Designing a nanobody against a NIPSNAP domain-containing protein

Target, from a NIPSNAP domain-containing protein: MSQYQLRVYTLRSPEALVAYENIWSQHIPGMAKHRITTHGVWTVPAAPGSEEPQLYALVSYRDADDVQERLEAYLSSPEFRADMEGFDISQIVGVAESVLTPTADSPLR

Starting nanobody, numbered sequentially rather than by an antibody scheme: QLQLVESGGGLVQAGGSMRLSCAASRNTAPLIYGWHRQAPGKQRELVAKIQGDFLPIADSVKGRFTISRDNTKNTVYLQMNSLKVEDTAVYYCAARWVAFDVYYWGQGTQVTVSS

A model of the two together, with the target as the first chain:
């Protein structure tokens, strides 16, 4: 059984969303080296009257792993630094995360 | 492990100026750096932060305080001008990984503004 997290990123513009999609494409293999599995990455366009679209990412950690320890190892890694090179971090308006527990019949467990 | 060390605090007369420094133990981009303060009996509040080119600053200190960074020294500064007694607080340097809720805090430095 895995420990799941849904991460929701709000970007300042559609252009920032496209750039961050590319960042997440690079994150997937880097996270895997640190035993963090990516199950999906999705986009949600900005609501009418807003320019702040969102990116959703579903990841999981092995049940036996300490989530904070795994995340800190990844964030300190050369892979993460390389992924973020050249990205304007002012374009990330916000981030939210939810810890998810699979239900008994969930296809992801 | 990222470590943050504040310096530059102390006693200053109202109307005076002071600069706080925060040295980071390594250059680990991408981080959001900020200054927070906590006055006696109050909750800790954000004073200013650097998130790339975005430099938000609290309304209560706008026009008087400036945040800046020297990337060559891995150091973040808070320049405080026109100090008021109300600015008396412990000032904390903070860093946060961009896009993740992983925070690092310094130990704080006391700023005391006398009338």
């Amino acid at each position: 059984m895995s420990q799941y997290q849904l991460r929701v990123y709000t970007l300042r513009s559609p252009e920032a969303l496209v750039a961050y999609e590319n960042i997440w494409s690079q994150h997937i293999p880097g996270m895997a080296k640190h035993r963090i599995t990516t199950h999906g990455v999705w986009t949600v366009p900005a609501a009418p009257g807003s320019e702040e679209p969102q990116l959703y990412a579903l990841v999981s950690y092995r049940d036996a792993d300490d989530v904070q320890e795994r995340l800190e190892a990844y964030l300190s890694s050369p892979e993460f630094r390389a992924d973020m090179e050249g990205f304007d971090i002012s374009q990330i308006v916000g981030v939210a995360e939810s810890v998810l527990t699979p239900t008994a019949d969930s296809p992801l467990r | 492990q990222l470590q943050l060390v504040e310096s530059g605090g102390g006693l200053v007369q109202a109307g005076g100026s002071m600069r706080l420094s925060c040295a980071a133990s390594r250059n680990t981009a991408p981080l959001i750096y900020g200054w927070h303060r906590q006055a006696p009996g109050k909750q800790r509040e954000l004073v200013a932060k650097i998130q790339g080119d975005f430099l938000p600053i609290a309304d209560s200190v706008k026009g008087r305080f400036t945040i800046s960074r020297d990337n060559t020294k891995n150091t973040v500064y808070l320049q405080m001008n026109s100090l008021k007694v109300e600015d008396t607080a412990v000032y904390y340097c903070a860093a946060r990984w961009v896009a993740f809720d992983v925070y690092y805090w310094g130990q704080g430095t006391q700023v005391t503004v006398s009338s």

All structures and outcomes here come from comparing computer-predicted interfaces, not from measurements.

What happens when the binder's CDR3 loop changes from D to N at position 101?

Result: The change is predicted to be helpful and is carried forward in the running best. Binder D101 holds a negative charge close to another on target E97. The neutral N101 rests against E97 and hydrogen-bonds to it through its own backbone. Removing the repulsion while keeping a similar shape probably lets the loop settle there.

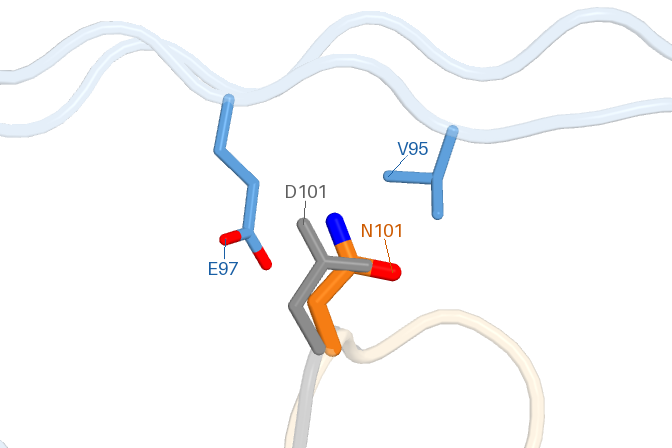
D to N at binder position 101, with the old side chain in gray, the new one in orange, and target V95 and E97 in blue. These views use one predicted model apiece and draw its polar contacts as dashes; some don't hold up in repeat predictions, and the text doesn't count them.

What does V to P at position 98, also in CDR3, do?

Result: It is predicted to be very harmful, so the running best stands. Binder V98 lies against target I89, whereas the proline design has no reliable modelled placement on the target. Proline restricts the backbone and lacks an amide hydrogen, so it may distort the loop.

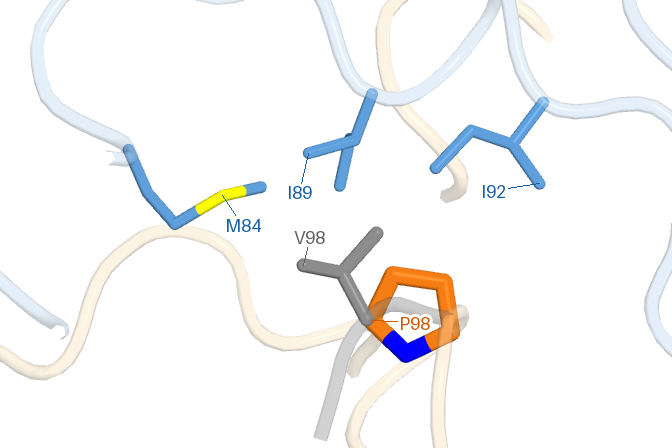
V to P at binder position 98, with target M84, I89 and I92.

How does the binder fare with F to R at position 54 in CDR2 and F to L at position 100 in CDR3?

Result: Together these are predicted to be harmful, and neither is kept. Binder F54 only grazes target R12 and S90, while F100 nestles against target R7, M31, L71, L75 and F80. Leucine might fill that largely hydrophobic site less well, but the new design's placement is uncertain and the two effects cannot be separated.

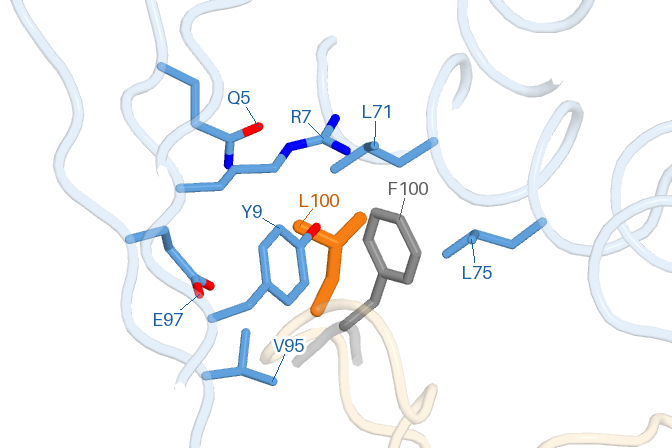
F to L at binder position 100, with target residues including R7, Y9, L71 and L75.

What follows from P to Y at position 30 in CDR1 together with Y to L at position 103 in CDR3?

Result: The pair is predicted to be helpful, and both changes join N101 in the running best. Binder P30 contacts target F80 and M84. Y30 keeps these, reaches target I89 and hydrogen-bonds to the backbone of M84. Neither residue at binder position 103 makes a consistent contact. Elsewhere, binder Y104 gains packing and a hydrogen bond with target E72, while binder F100 loses target F80. An aromatic ring plausibly suits the hydrophobic patch facing position 30, though neither change can be credited alone.

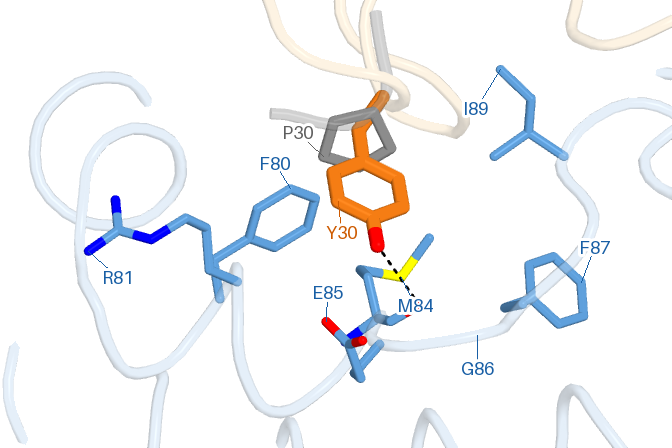
P to Y at binder position 30, with target residues including F80, R81, M84 and I89.

With Y30 and L103 in the binder, what is the effect of V to P at position 98?

Result: This is predicted to be strongly harmful, and valine stays. An arrangement with binder V98 against target I89 gives way to one that cannot be modelled with confidence. The newly adopted changes do not appear to make CDR3 tolerant of proline here.

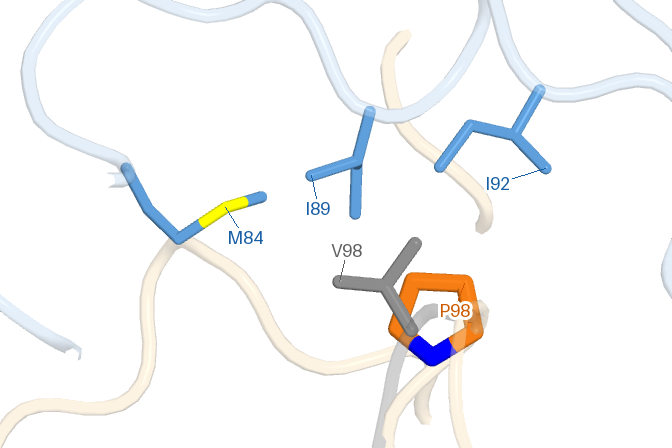
V to P at binder position 98, shown beside target M84, I89 and I92.

What about Y to F at position 30 in CDR1?

Result: The change is predicted to be harmless but brings no clear gain, so the running best keeps tyrosine. Without the hydroxyl, binder F30 loses the hydrogen bond to the backbone of target M84. It still meets target F80 and M84, and trades I89 for R81. This suggests that the ring's packing is enough without the hydrogen bond.

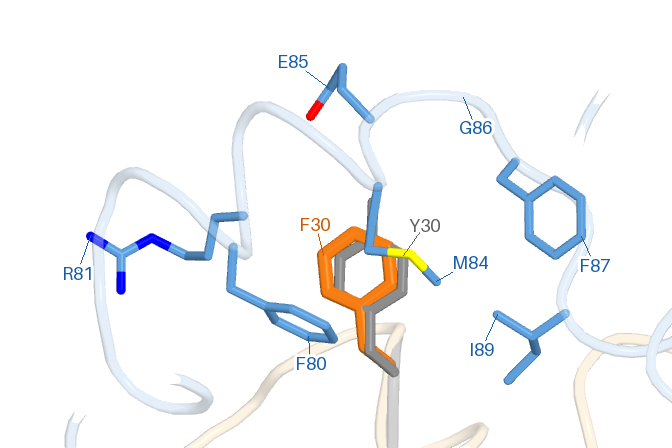
Y to F at binder position 30, with target residues including F80, R81, M84 and I89.

How do A to Y at position 29 in CDR1 and G to M at position 52 in CDR2 affect the design?

Result: They are predicted to be very harmful and are dropped. Binder A29 and G52 each just brush target I89, and no dependable complex emerges with the replacements. Larger side chains may crowd the interface, or CDR2 may need glycine's flexibility, but the contacts do not settle this.

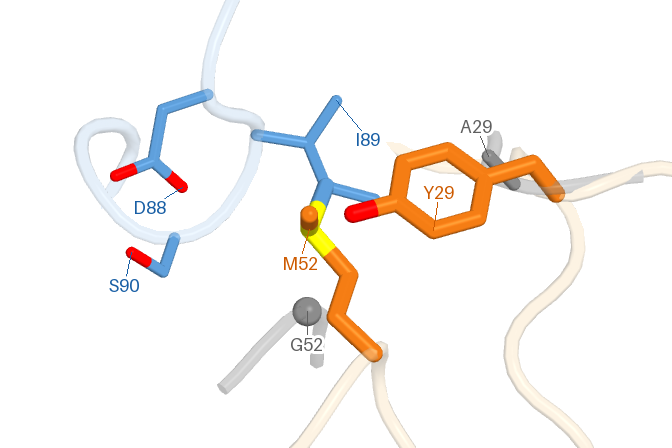
G to M at binder position 52 and A to Y at position 29, with target D88, I89 and S90.

What comes of R to L at position 26 in CDR1 with V to L at position 98 in CDR3?

Result: The combination is predicted to be harmful, leaving the running best unchanged. Binder R26 hydrogen-bonds to target S76, which L26 hardly reaches. Binder L98 extends valine's contact with target I89 to I92 and V95. Binder A99 and F100 pick up target L75 and Q68, respectively, but A99 loses its backbone hydrogen bond and packing with target Y9. Binder W97 also leaves target F80, and binder D53 comes near the like-charged target D88. The extra packing seems insufficient to offset these costs, and either change could be responsible.

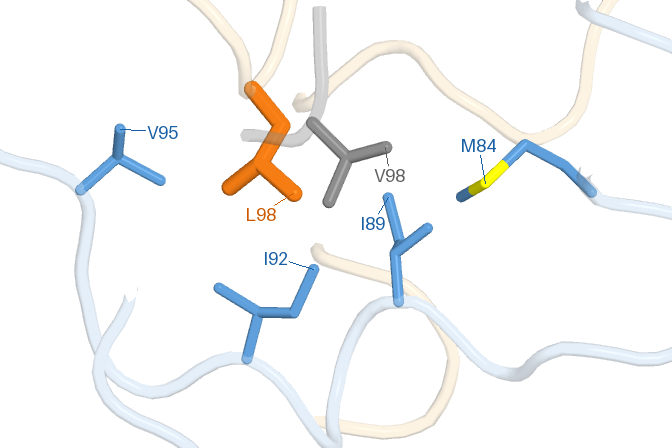
V to L at binder position 98, with target M84, I89, I92 and V95.

What does V to M at position 102 in CDR3 do?

Result: It is predicted to be harmless, with little difference either way, and V102 remains. The valine sits against Q68, L71, E72 and L75 on a target helix. Methionine keeps all but L75, while binder V98 gains target I92. This site appears to accept either hydrophobic side chain.

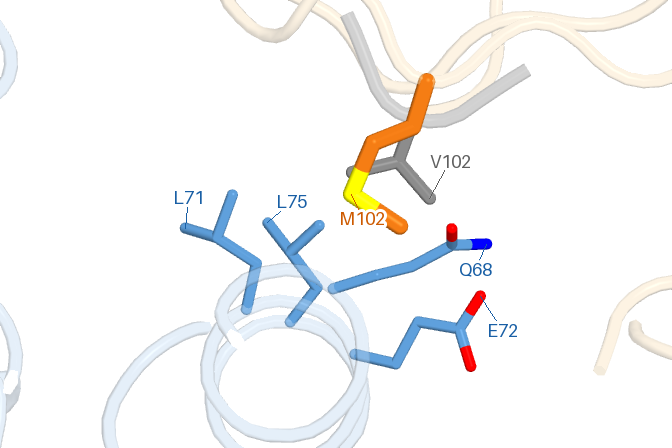
V to M at binder position 102, with target Q68, L71, E72 and L75.

How does the design respond to Q to L at position 51 in CDR2?

Result: Leucine is predicted to be harmful and is not adopted. Binder Q51 leans on target I89 and hydrogen-bonds to the backbone of I89 and I92. L51 has no amide to make those bonds and holds no consistent target contact. A new contact between binder F100 and target F80 apparently does not compensate.

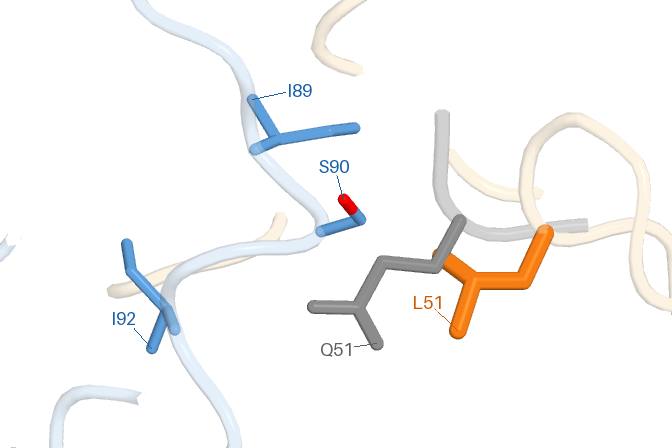
Q to L at binder position 51, with target I89, S90 and I92.

What happens with D to G at position 53 in CDR2 and W to S at position 97 in CDR3?

Result: These changes are predicted to be severely harmful, and both are discarded. Binder D53 scarcely meets target S90, but W97 covers target L75 and F80. The altered binder cannot be placed reliably. Losing a large ring from a hydrophobic surface is a plausible cause, although a looser CDR2 could also contribute.

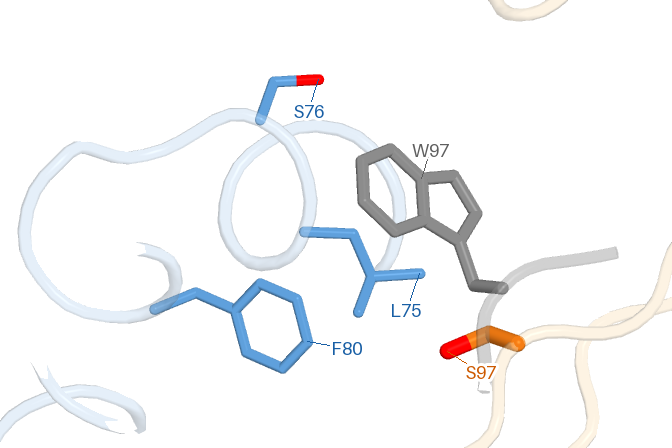
W to S at binder position 97, with target L75, S76 and F80.

What is the effect of V to I at position 98 in CDR3?

Result: The change is predicted to be harmful, so valine is retained. Binder I98 keeps the contact with target I89 and adds I92, and binder Y30 gains target R81. These added contacts do not explain the decline. The position may simply fit a compact side chain better, which would also agree with the design containing L98.

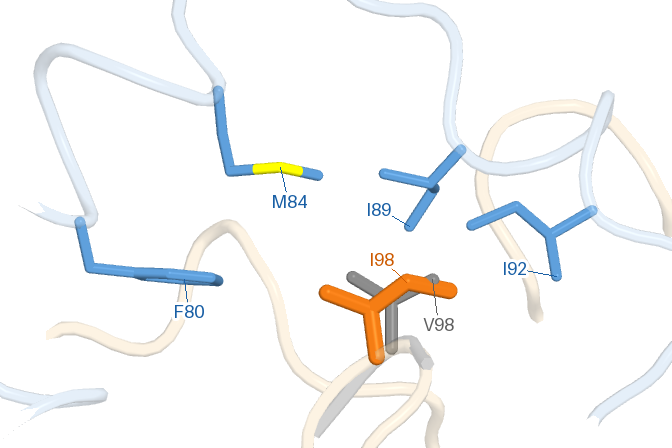
V to I at binder position 98, with target F80, M84, I89 and I92.

What about Q to A at position 51 in CDR2?

Result: Alanine is predicted to be very harmful, and the running best keeps Q51. The hydrogen bonds to the backbone of target I89 and I92 disappear, leaving binder A51 only skimming I89 and S90. Binder A99 also loses its backbone hydrogen bond to target R7, although binder Y30 gains target R81. Glutamine may therefore help position the binder beyond CDR2.

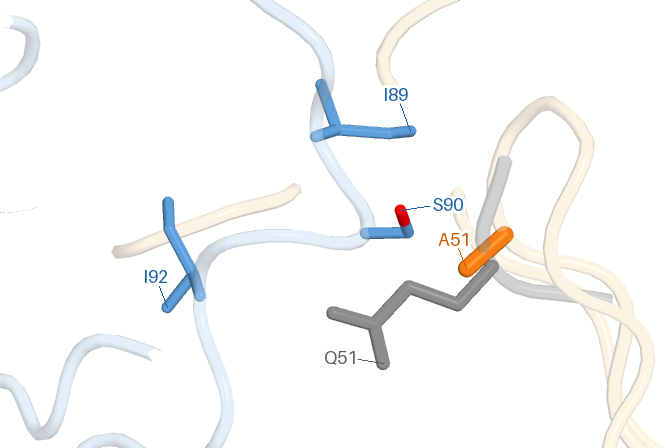
Q to A at binder position 51, with target I89, S90 and I92.

How does the binder fare with A to F at position 29 in CDR1 and F to E at position 54 in CDR2?

Result: This pair is predicted to be strongly harmful and is left behind. Binder A29 has only a glancing contact with target I89, as does binder F54 with target R12 and S90. The new design yields no trustworthy arrangement, so contacts cannot explain the loss. Either original residue might help shape its own loop.

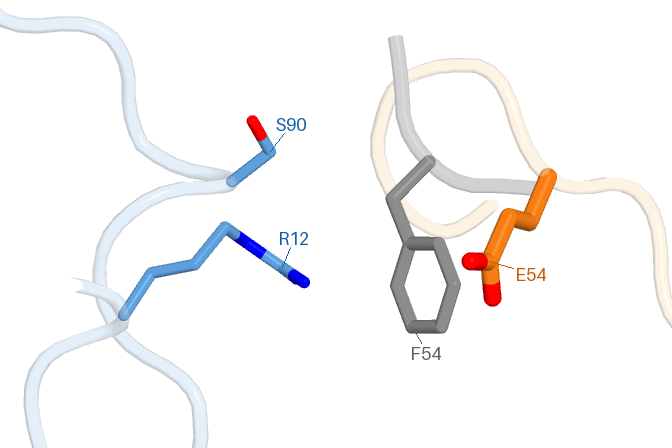
F to E at binder position 54, with target R12 and S90.

What follows from L to A at position 31 in CDR1?

Result: It is predicted to be helpful, and A31 enters the running best. Both side chains make only faint contact with target I89, and the differences lie elsewhere. Binder R26 exchanges its hydrogen bond to target S76 for packing and forms a salt bridge with target E72. The backbone of binder framework residue L2 also hydrogen-bonds to E72. Packing is lost between binder W97 and target F80, and between binder A99 and target Y9. The smaller residue probably acts indirectly, allowing a shift that improves polar contacts with the helix.

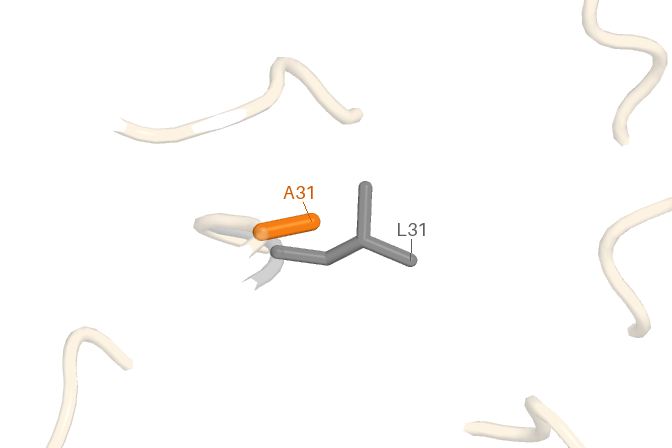
L to A at binder position 31, with no target residue near enough to be drawn.

What does Q to R at position 51 in CDR2 do to this running best?

Result: Arginine is predicted to be very harmful, so glutamine stays. Binder Q51 bonds to the backbone of target I89 and I92 and rests on I89 and S90, whereas R51 merely brushes these residues. Binder N27, W97 and V98 lose packing with target S76, E72 and I89, respectively, while binder L2, A29 and W97 gain it with target E72, R81 and F80. Arginine can donate hydrogen bonds, so alongside the leucine and alanine results this points to a need for glutamine's particular reach and geometry.

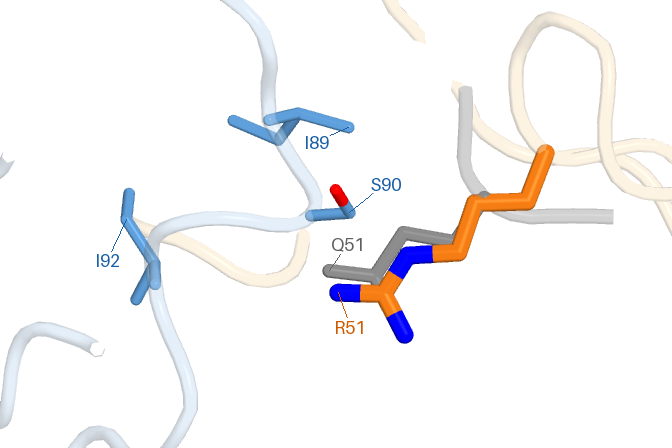
Q to R at binder position 51, with target I89, S90 and I92.

With A31 in the binder, what is the effect of Y to F at position 30?

Result: The change is predicted to be harmless, and the running best is unchanged. Binder F30 keeps tyrosine's packing against target F80, R81, M84 and I89. The hydrogen bond to the M84 backbone goes, as does the contact of binder A99 with target F80. The hydroxyl again seems dispensable.

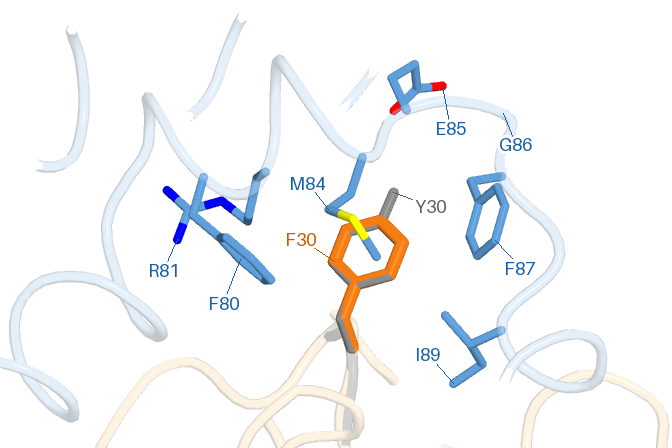
Y to F at binder position 30, shown among target residues including F80, R81, M84 and I89.

On the same running best, what comes of V to P at position 98?

Result: Proline is predicted to be severely harmful and is not kept. Binder V98 fits against target I89 and I92, while P98 only grazes target V95. Binder A99 loses its backbone hydrogen bond to target R7, binder N27 its hydrogen bond to target R81, and binder W97 its packing with target E72. Binder A29, W97 and F100 gain contacts with target R81, F80 and M31, respectively. The broken backbone bond next to the proline supports the idea of a distorted CDR3.

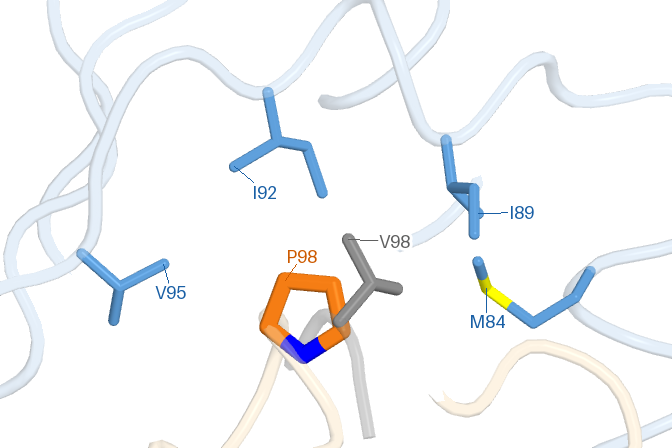
V to P at binder position 98, with target M84, I89, I92 and V95.

The best design overall carries P to Y at position 30, L to A at position 31, D to N at position 101 and Y to L at position 103. It is predicted to be far better than the starting nanobody, with moderate confidence in its modelled interface.

Final sequence: QLQLVESGGGLVQAGGSMRLSCAASRNTAYAIYGWHRQAPGKQRELVAKIQGDFLPIADSVKGRFTISRDNTKNTVYLQMNSLKVEDTAVYYCAARWVAFNVLYWGQGTQVTVSS

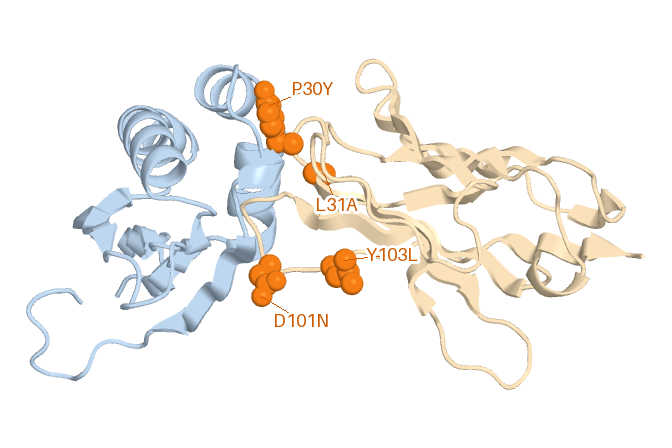
The whole final complex, with the target in pale blue, the binder in pale orange and side chains that differ from the start as orange spheres.

What does this target want from a binder?

In CDR1, the predictions favor an aromatic ring at position 30, either Y or F, against target F80, R81, M84 and I89, and alanine over leucine at position 31. In CDR2, they favor glutamine at position 51, bonding to the backbone of target I89 and I92.

In CDR3, they favor a compact valine at position 98 and neutral asparagine at position 101 beside target E97. Between these, the backbone of binder A99 bonds to target R7 and Y9. Binder W97 and F100 supply large rings against the target helix around L75, though each is replaced only alongside another change, and position 102 accepts V or M. Polar contacts complete the modelled interface, with binder L2, R26 and Y104 meeting target E72 and binder N27 meeting target R81.

The predictions argue against a negative charge at binder position 101, proline or isoleucine at position 98, and L, A or R at position 51. Leucine at position 98, bulky residues at positions 29 and 52, and charges at position 54 also look unfavorable, but that evidence comes only from paired changes.